How does a nanobody grip a site that mixes aromatic rings, aliphatic side chains and charged groups across helices and loops? Nonpolar surface generally gains from being covered, while polar groups that lose their water need new partners. This is the problem posed by our target, a bacterial toxin or possibly one domain of it.

Target sequence: MQTSPAIPRREDNPCPSPIAAWQQLMTYLLEKHYGLMLNDTPFCEENVIQEHIDAGITLVNAVNFLVEKYELVRIDRDGFNWQEQSPFLTAVDVLRARRATGLLKA

Starting nanobody: QLQLVESGGGLVQAGGSLRLSCTASGSYENMGWFRQGPGKEREFVASIDASDGSTYYVDSVKGRFTISRDNAKNTLYLQMNSLKSEDTAVYYCAAIAQLGNVLILHWGKGTRVTVSS

This is the structural model for those sequences.
């Protein structure tokens, strides 16, 4: 669900902190594509997010590290397919997440 | 800890048969076999859906391989008949575990099948 329609982006905080942006995007991506809650990952802790940001790790790579480590399977595709599809997030997934969470300026 | 243990691999002459087994430490809705030949990527071989018993096979093994499951023993089987040299591979058992809304793919350690001409 999009946030308040009176705010085309988050006007009260139009440039959220990097941690806040990570929290919003990761929550969306993990739930939509893998069925994971942020609280079920190490990224529920803000200091873990900050450590990744400080190390220069991108948000997409941080999520894909979890996907690889725990051998996660995408849940947002039509049916399970044994004949191998990449389980990883793509650039398109991230762009859609930024639009859905209001972190992409038109 | 979730574990999948394969057995039944070995050396067999072309045209021969082998039966692979995979014993699981838990319940799974979907189980299957993959294989990885020398210098190749791991490829799907066969799967069975626990809910309705539906089976699926890669075209190259249809009519020669049969996947089956013994739920009482929690064991998956692959009967391999009319073996060809191109069936030489390490065969891996795989299963889909569901934890809440999350799907996780688990792999066994593999069992080697060598088909000699």

All structures and binding effects here are computed, and none is measured. Numbering runs sequentially along each chain, with no antibody scheme. Mutations are always in the binder, and each mutant is built from and compared with the reference, the best design so far.

At the start, binder N30, F34, F44, S47, I96 and L105 surround target W82. Binder L103 and L105 form backbone-to-backbone hydrogen bonds with target V73 and E71, respectively, and binder W107 also hydrogen-bonds to that glutamate.

## Mutant 1: V102→W

What happens when a small, branched valine becomes tryptophan?

Result: V102→W is predicted to bind more weakly, and the reference stands. The valine rests against target loop residues G35 and L36, whereas the mutant cannot be placed reliably on the target. The indole may be too bulky for this spot.

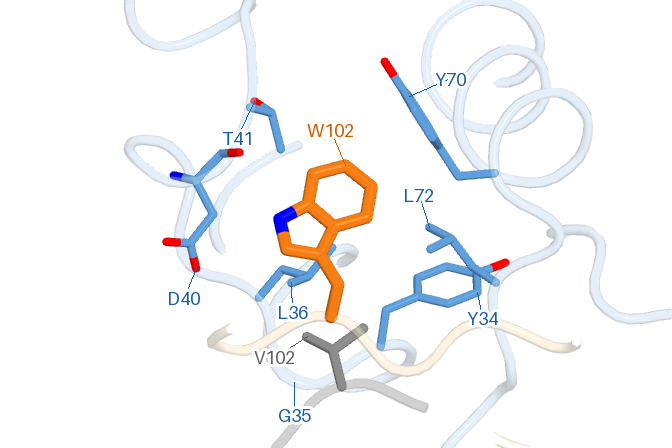
V102→W is shown with the old side chain in gray, the new one in orange and target residues, including G35 and L36, in blue. Throughout, dashed lines are the polar contacts of just the one model drawn; some don't hold up in repeat predictions, and the text doesn't count them.

## Mutant 2: L105→R

How does arginine fare in place of a leucine beside target E71 and W82?

Result: L105→R is predicted to bind far more tightly and becomes the reference. Both residues make the backbone bond to target E71 and lie against target W82, so the contacts alone do not explain the gain. Plausibly, the positive charge suits the nearby carboxylate and aromatic ring, while arginine's long stem preserves packing.

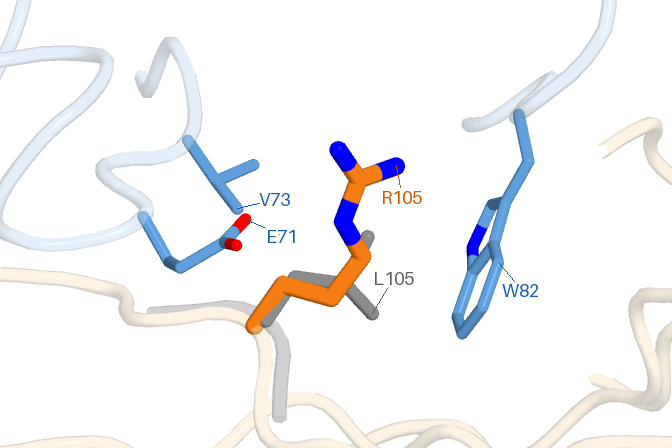
L105→R is shown with target E71, V73 and W82.

## Mutant 3: I104→L

Does it matter where this side chain branches?

Result: I104→L leaves predicted affinity essentially unchanged and is not kept. Isoleucine leans on target E71, while leucine only grazes target Y70 through V73. That packing appears to contribute little.

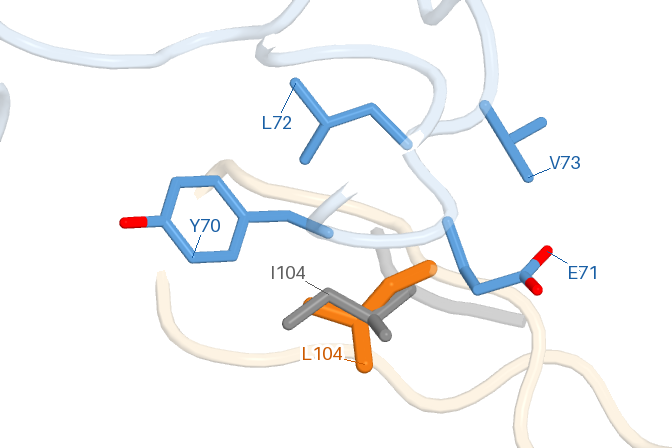
I104→L appears beside target Y70, E71, L72 and V73.

## Mutant 4: A95→R + V102→T + L103→I + R105→S

What follows from adding an arginine at 95, removing the one at 105 and altering two aliphatic residues?

Result: The combination is computed to be strongly unfavorable and is dropped. In the reference, A95 is marginal to target W82, V102 meets target L36, and L103 and R105 supply the backbone bonds. The mutant has no dependable binding geometry. Losing R105 is a reasonable suspect, but these four mutations are not separated.

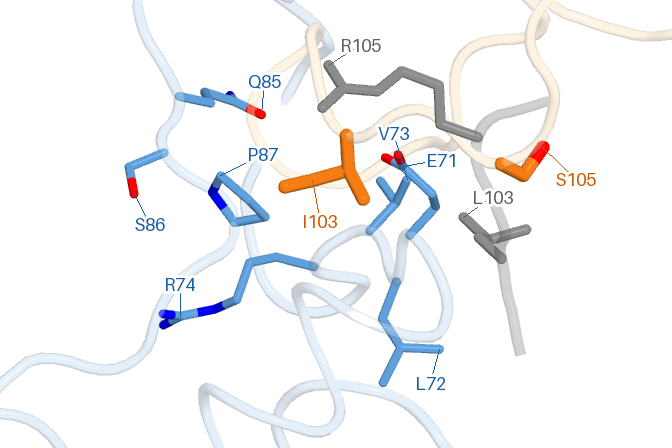
L103→I and R105→S are overlaid on the reference pose near target E71, V73 and R74.

## Mutant 5: I96→D

What does a carboxylate do where isoleucine touches two aromatic rings?

Result: With I96→D, predicted affinity is higher, and this mutant becomes the reference. Isoleucine contacts target F80 and W82, while aspartate contacts target V73 and W82. Elsewhere, binder S47 gains a hydrogen bond to the backbone of target F80, and binder D49 and Y56 settle against the same residue. The benefit may come from this rearrangement more than from the charge itself.

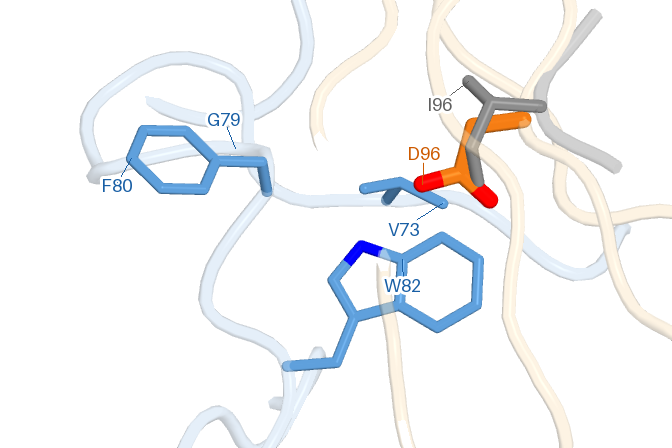
I96→D is drawn among target V73, G79, F80 and W82.

## Mutant 6: N30→K + D49→E + D96→V + R105→E

Suppose we add a lysine, lengthen one acid, remove another and reverse the charge at 105?

Result: This mutant is far inferior by the score, so the reference stays. Previously, N30, D49 and D96 together cover target V73, F80 and W82, but now no trustworthy pose emerges. Binder E105 might repel target E71, although the other mutations could share the blame.

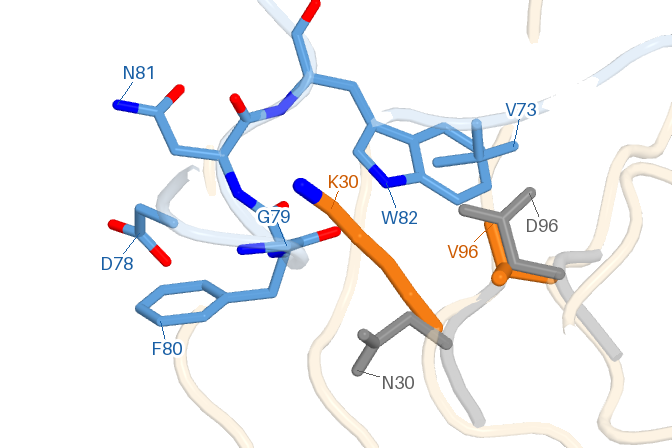
N30→K and D96→V are superimposed on the reference pose, with target V73, F80 and W82 nearby.

## Mutant 7: G32→Y + S47→L + Y56→T + I104→A

What if two side chains grow while two others shrink?

Result: The predicted effect is large and negative, and none of the four is retained. In the reference, G32 and S47 sit by target W82, Y56 touches target F80 and N81, and I104 meets target E71. The mutant's placement is uncertain. Crowding of target W82 and loss of the serine hydroxyl are both possible causes.

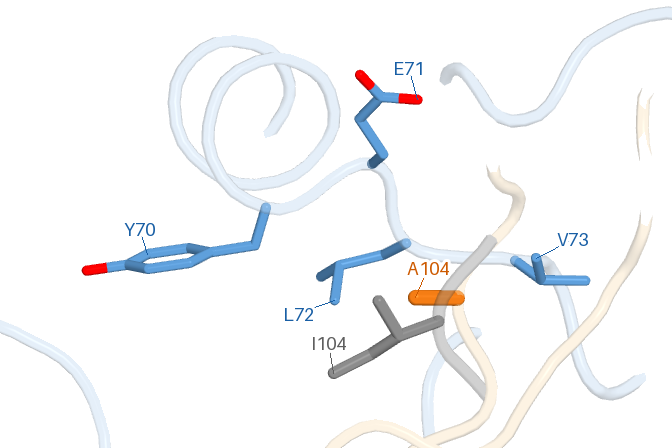
I104→A is shown with target Y70, E71, L72 and V73.

## Mutant 8: D49→R

How does the interface respond to a charge reversal beside target F80?

Result: D49→R is computed to be unfavorable, and the reference keeps its aspartate. Both side chains lie against target F80, so the contacts offer no clear reason for the decline.

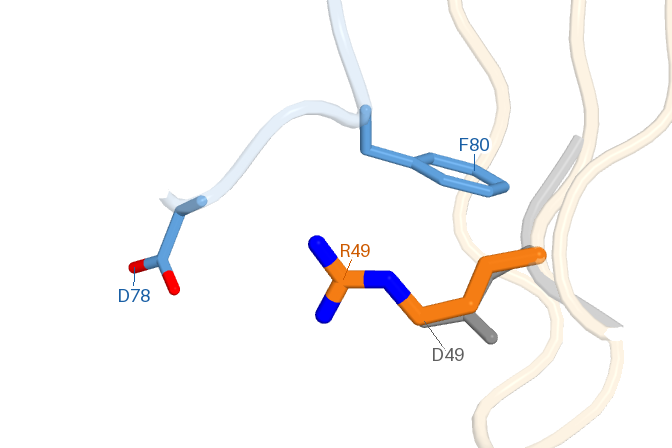
D49→R appears with target D78 and F80.

## Mutant 9: R105→N

What changes when a short, neutral amide replaces arginine?

Result: R105→N is predicted to bind far more weakly and is set aside. Arginine bonds through its backbone to target E71 and reaches target W82, while asparagine yields no convincing complex. Asparagine has the same backbone groups, which suggests that side-chain length, charge or both matter here.

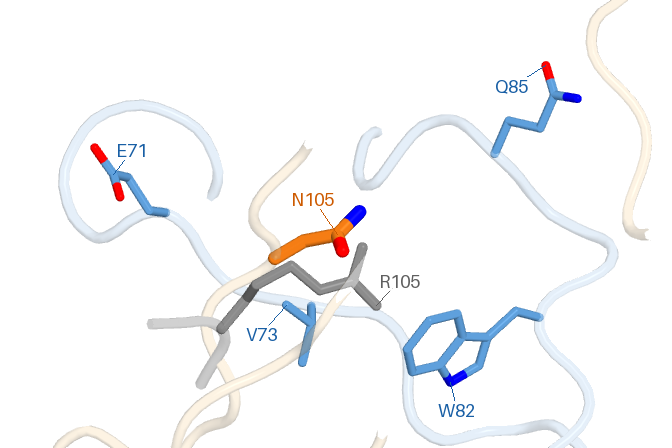
R105→N is drawn near target E71, V73, W82 and Q85.

## Mutant 10: G32→I

What comes of giving a glycine near target W82 a branched hydrocarbon side chain?

Result: Predicted affinity is much lower with G32→I, so glycine stays. Isoleucine, like glycine, scarcely reaches target W82. Meanwhile, binder F34 loses target W82, binder Y56 loses target N81, and the hydrogen bond from binder S47 to target F80 disappears. The added bulk seems to disturb its neighbors without contributing useful packing.

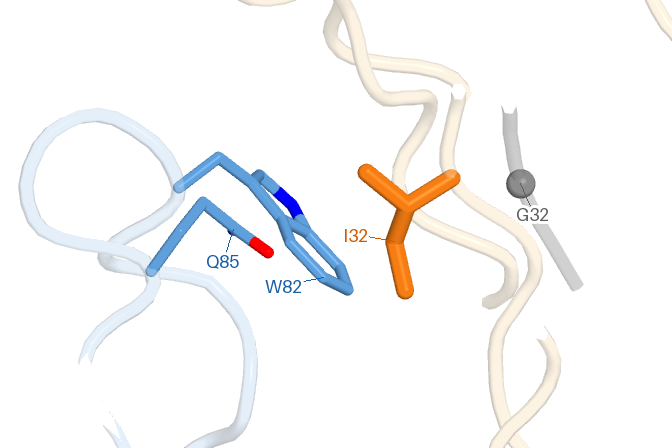
G32→I is shown beside target W82 and Q85.

## Mutant 11: L103→D

How does aspartate compare with leucine at a position that hydrogen-bonds through its backbone?

Result: L103→D is computed to be highly unfavorable and is not adopted. Leucine both bonds to and packs against target V73, whereas the mutant finds no reliable pose. A carboxylate would probably shed water against this nonpolar surface without gaining a partner.

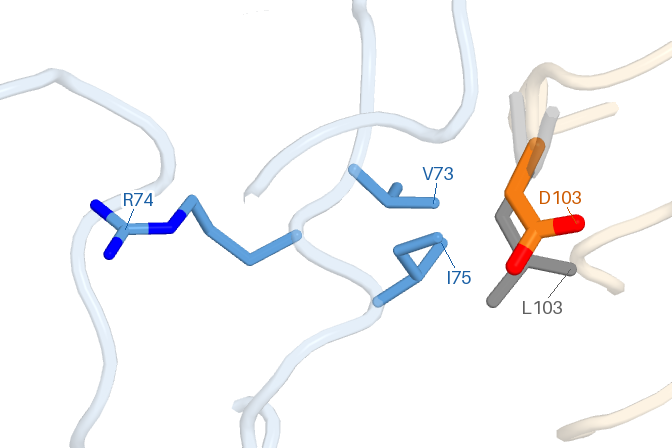
L103→D appears alongside target V73, R74 and I75.

## Mutant 12: M31→I + D49→R + A94→D + D96→I

What happens when isoleucine returns to 96 and also enters at 31, with arginine at 49 and aspartate at 94?

Result: The predicted effect is positive, and all four mutations enter the reference. I96 touches target V73 and W82, as D96 does. Position 31 gives up its faint contact with target W82, R49 only brushes target F80, and position 94 trades packing against target W82 for a glancing contact with target Q83.

Binder F34 also gains target Q83, while binder F44 loses target W82, binder N30 loses target F80, and the hydrogen bond from binder S47 goes. These shifts do not readily explain the gain, and no single mutation can take credit. Notice that D49→R is computed to be unfavorable alone, so its effect here is either altered or outweighed.

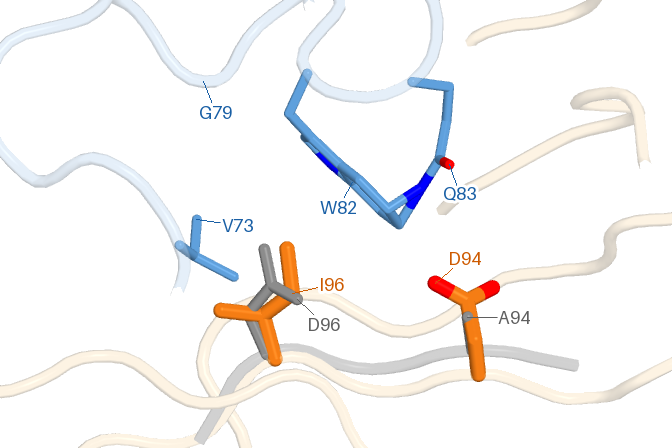
D96→I and A94→D are shown with target V73, G79, W82 and Q83.

## Mutant 13: I104→Y

What difference does an aromatic ring make at 104?

Result: I104→Y is about level by the score, and isoleucine remains. Packing moves from target E71 to target Y70 and L72, while binder N30 loses touch with target W82. As with leucine, the position appears to accept a different shape without profiting from it.

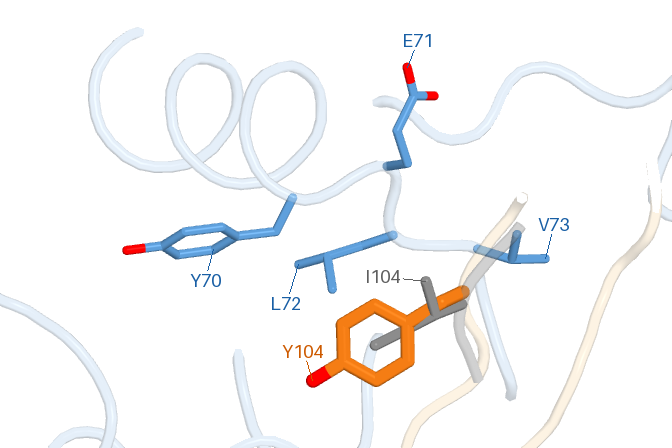
I104→Y is drawn with target Y70, E71, L72 and V73.

## Mutant 14: N30→S + R49→Q + Y56→F + R105→E

Suppose one arginine turns neutral and another acidic, while two other side chains are trimmed?

Result: This mutant is predicted to bind much more weakly, and the reference holds. Beforehand, N30 meets target W82, Y56 and, faintly, R49 meet target F80, and R105 spans target E71 and Q83. Afterward, the complex cannot be modelled with confidence. Both combinations containing R105→E fare badly, consistent with repulsion from target E71, though neither isolates it.

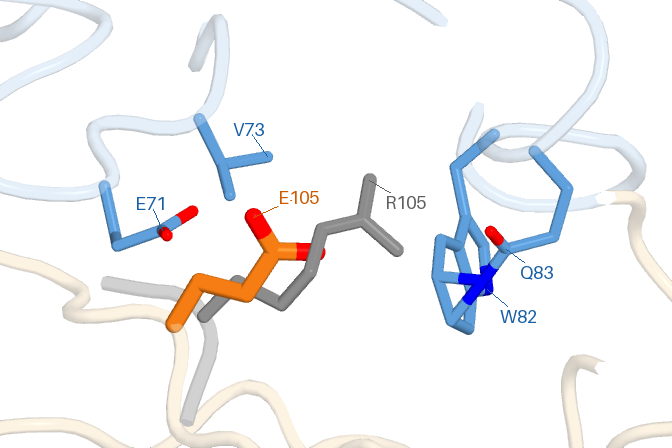
R105→E is overlaid on the reference pose near target E71, V73, W82 and Q83.

## Mutant 15: L99→I

What is the effect of exchanging this leucine for its isomer?

Result: L99→I is computed to be roughly neutral and is not carried forward. Neither side chain makes lasting contact with the target, which probably explains the indifference.

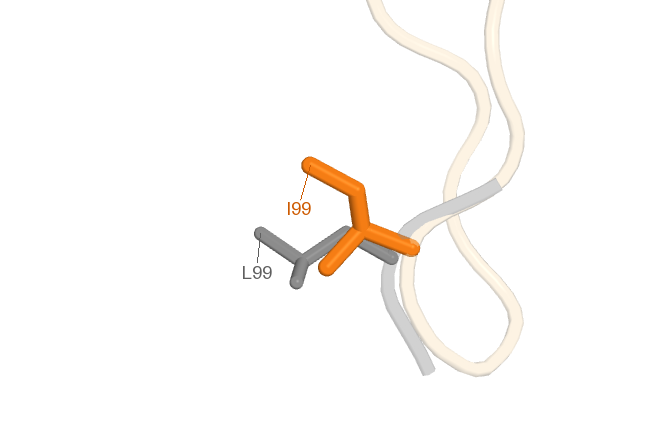
L99→I is shown with no target residue close enough to draw.

## Mutant 16: L103→D

How does aspartate at 103 behave in the present reference?

Result: L103→D again gives far lower predicted affinity and is discarded. Here leucine covers target V73 and I75 and keeps its backbone bond to the former, while the mutant has no credible placement. The same outcome in two backgrounds strengthens the inference that this patch prefers a nonpolar partner.

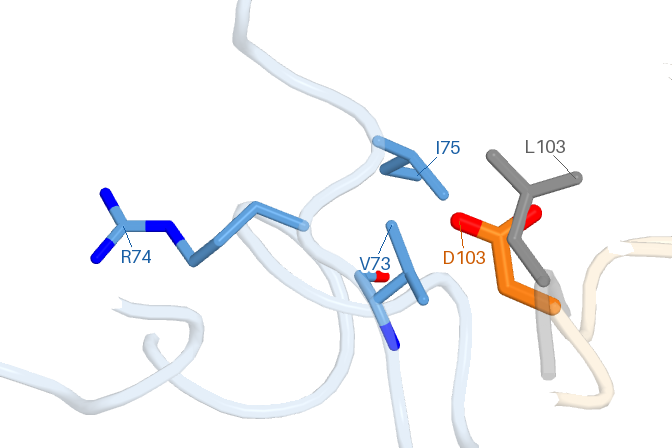
L103→D is superimposed on the reference pose beside target V73, R74 and I75.

## What the predictions favor

The best design overall is mutant 12, which is predicted to bind far more tightly than the start and has a confidently modelled interface. Its net changes are M31→I + D49→R + A94→D + L105→R, since position 96 returns to isoleucine.

Final nanobody: QLQLVESGGGLVQAGGSLRLSCTASGSYENIGWFRQGPGKEREFVASIRASDGSTYYVDSVKGRFTISRDNAKNTLYLQMNSLKSEDTAVYYCDAIAQLGNVLIRHWGKGTRVTVSS

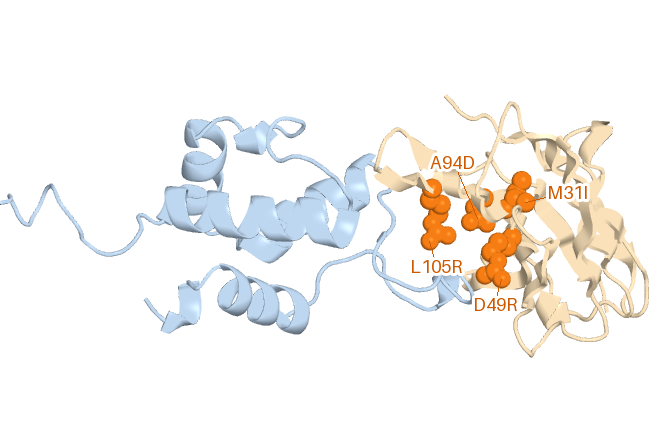
The final complex shows the target in pale blue and the binder in pale orange, with side chains that differ from the start as orange spheres.

So what does this target want? The predictions favor a binder that pairs its backbone at 103 and 105 with target V73 and E71, supported by a hydrogen bond from binder W107 to target E71. They favor nonpolar leucine at 103 over target V73 and I75, compact valine at 102 against target L36, and long, positive arginine at 105, the only single mutation with a large predicted gain.

Around the aromatic patch, binder N30 and I96 meet target W82, binder Y56 covers target F80, and the rings of binder F34 and F44 meet target Q83. Position 96 can take isoleucine or aspartate, apparently depending on its neighbors, while 99 and 104 tolerate the substitutions tried. The changes at 31, 49 and 94 are supported only as a group, together with the return of I96. The predictions argue against bulk at 32 or 102, a carboxylate at 103, and a short polar or acidic side chain at 105.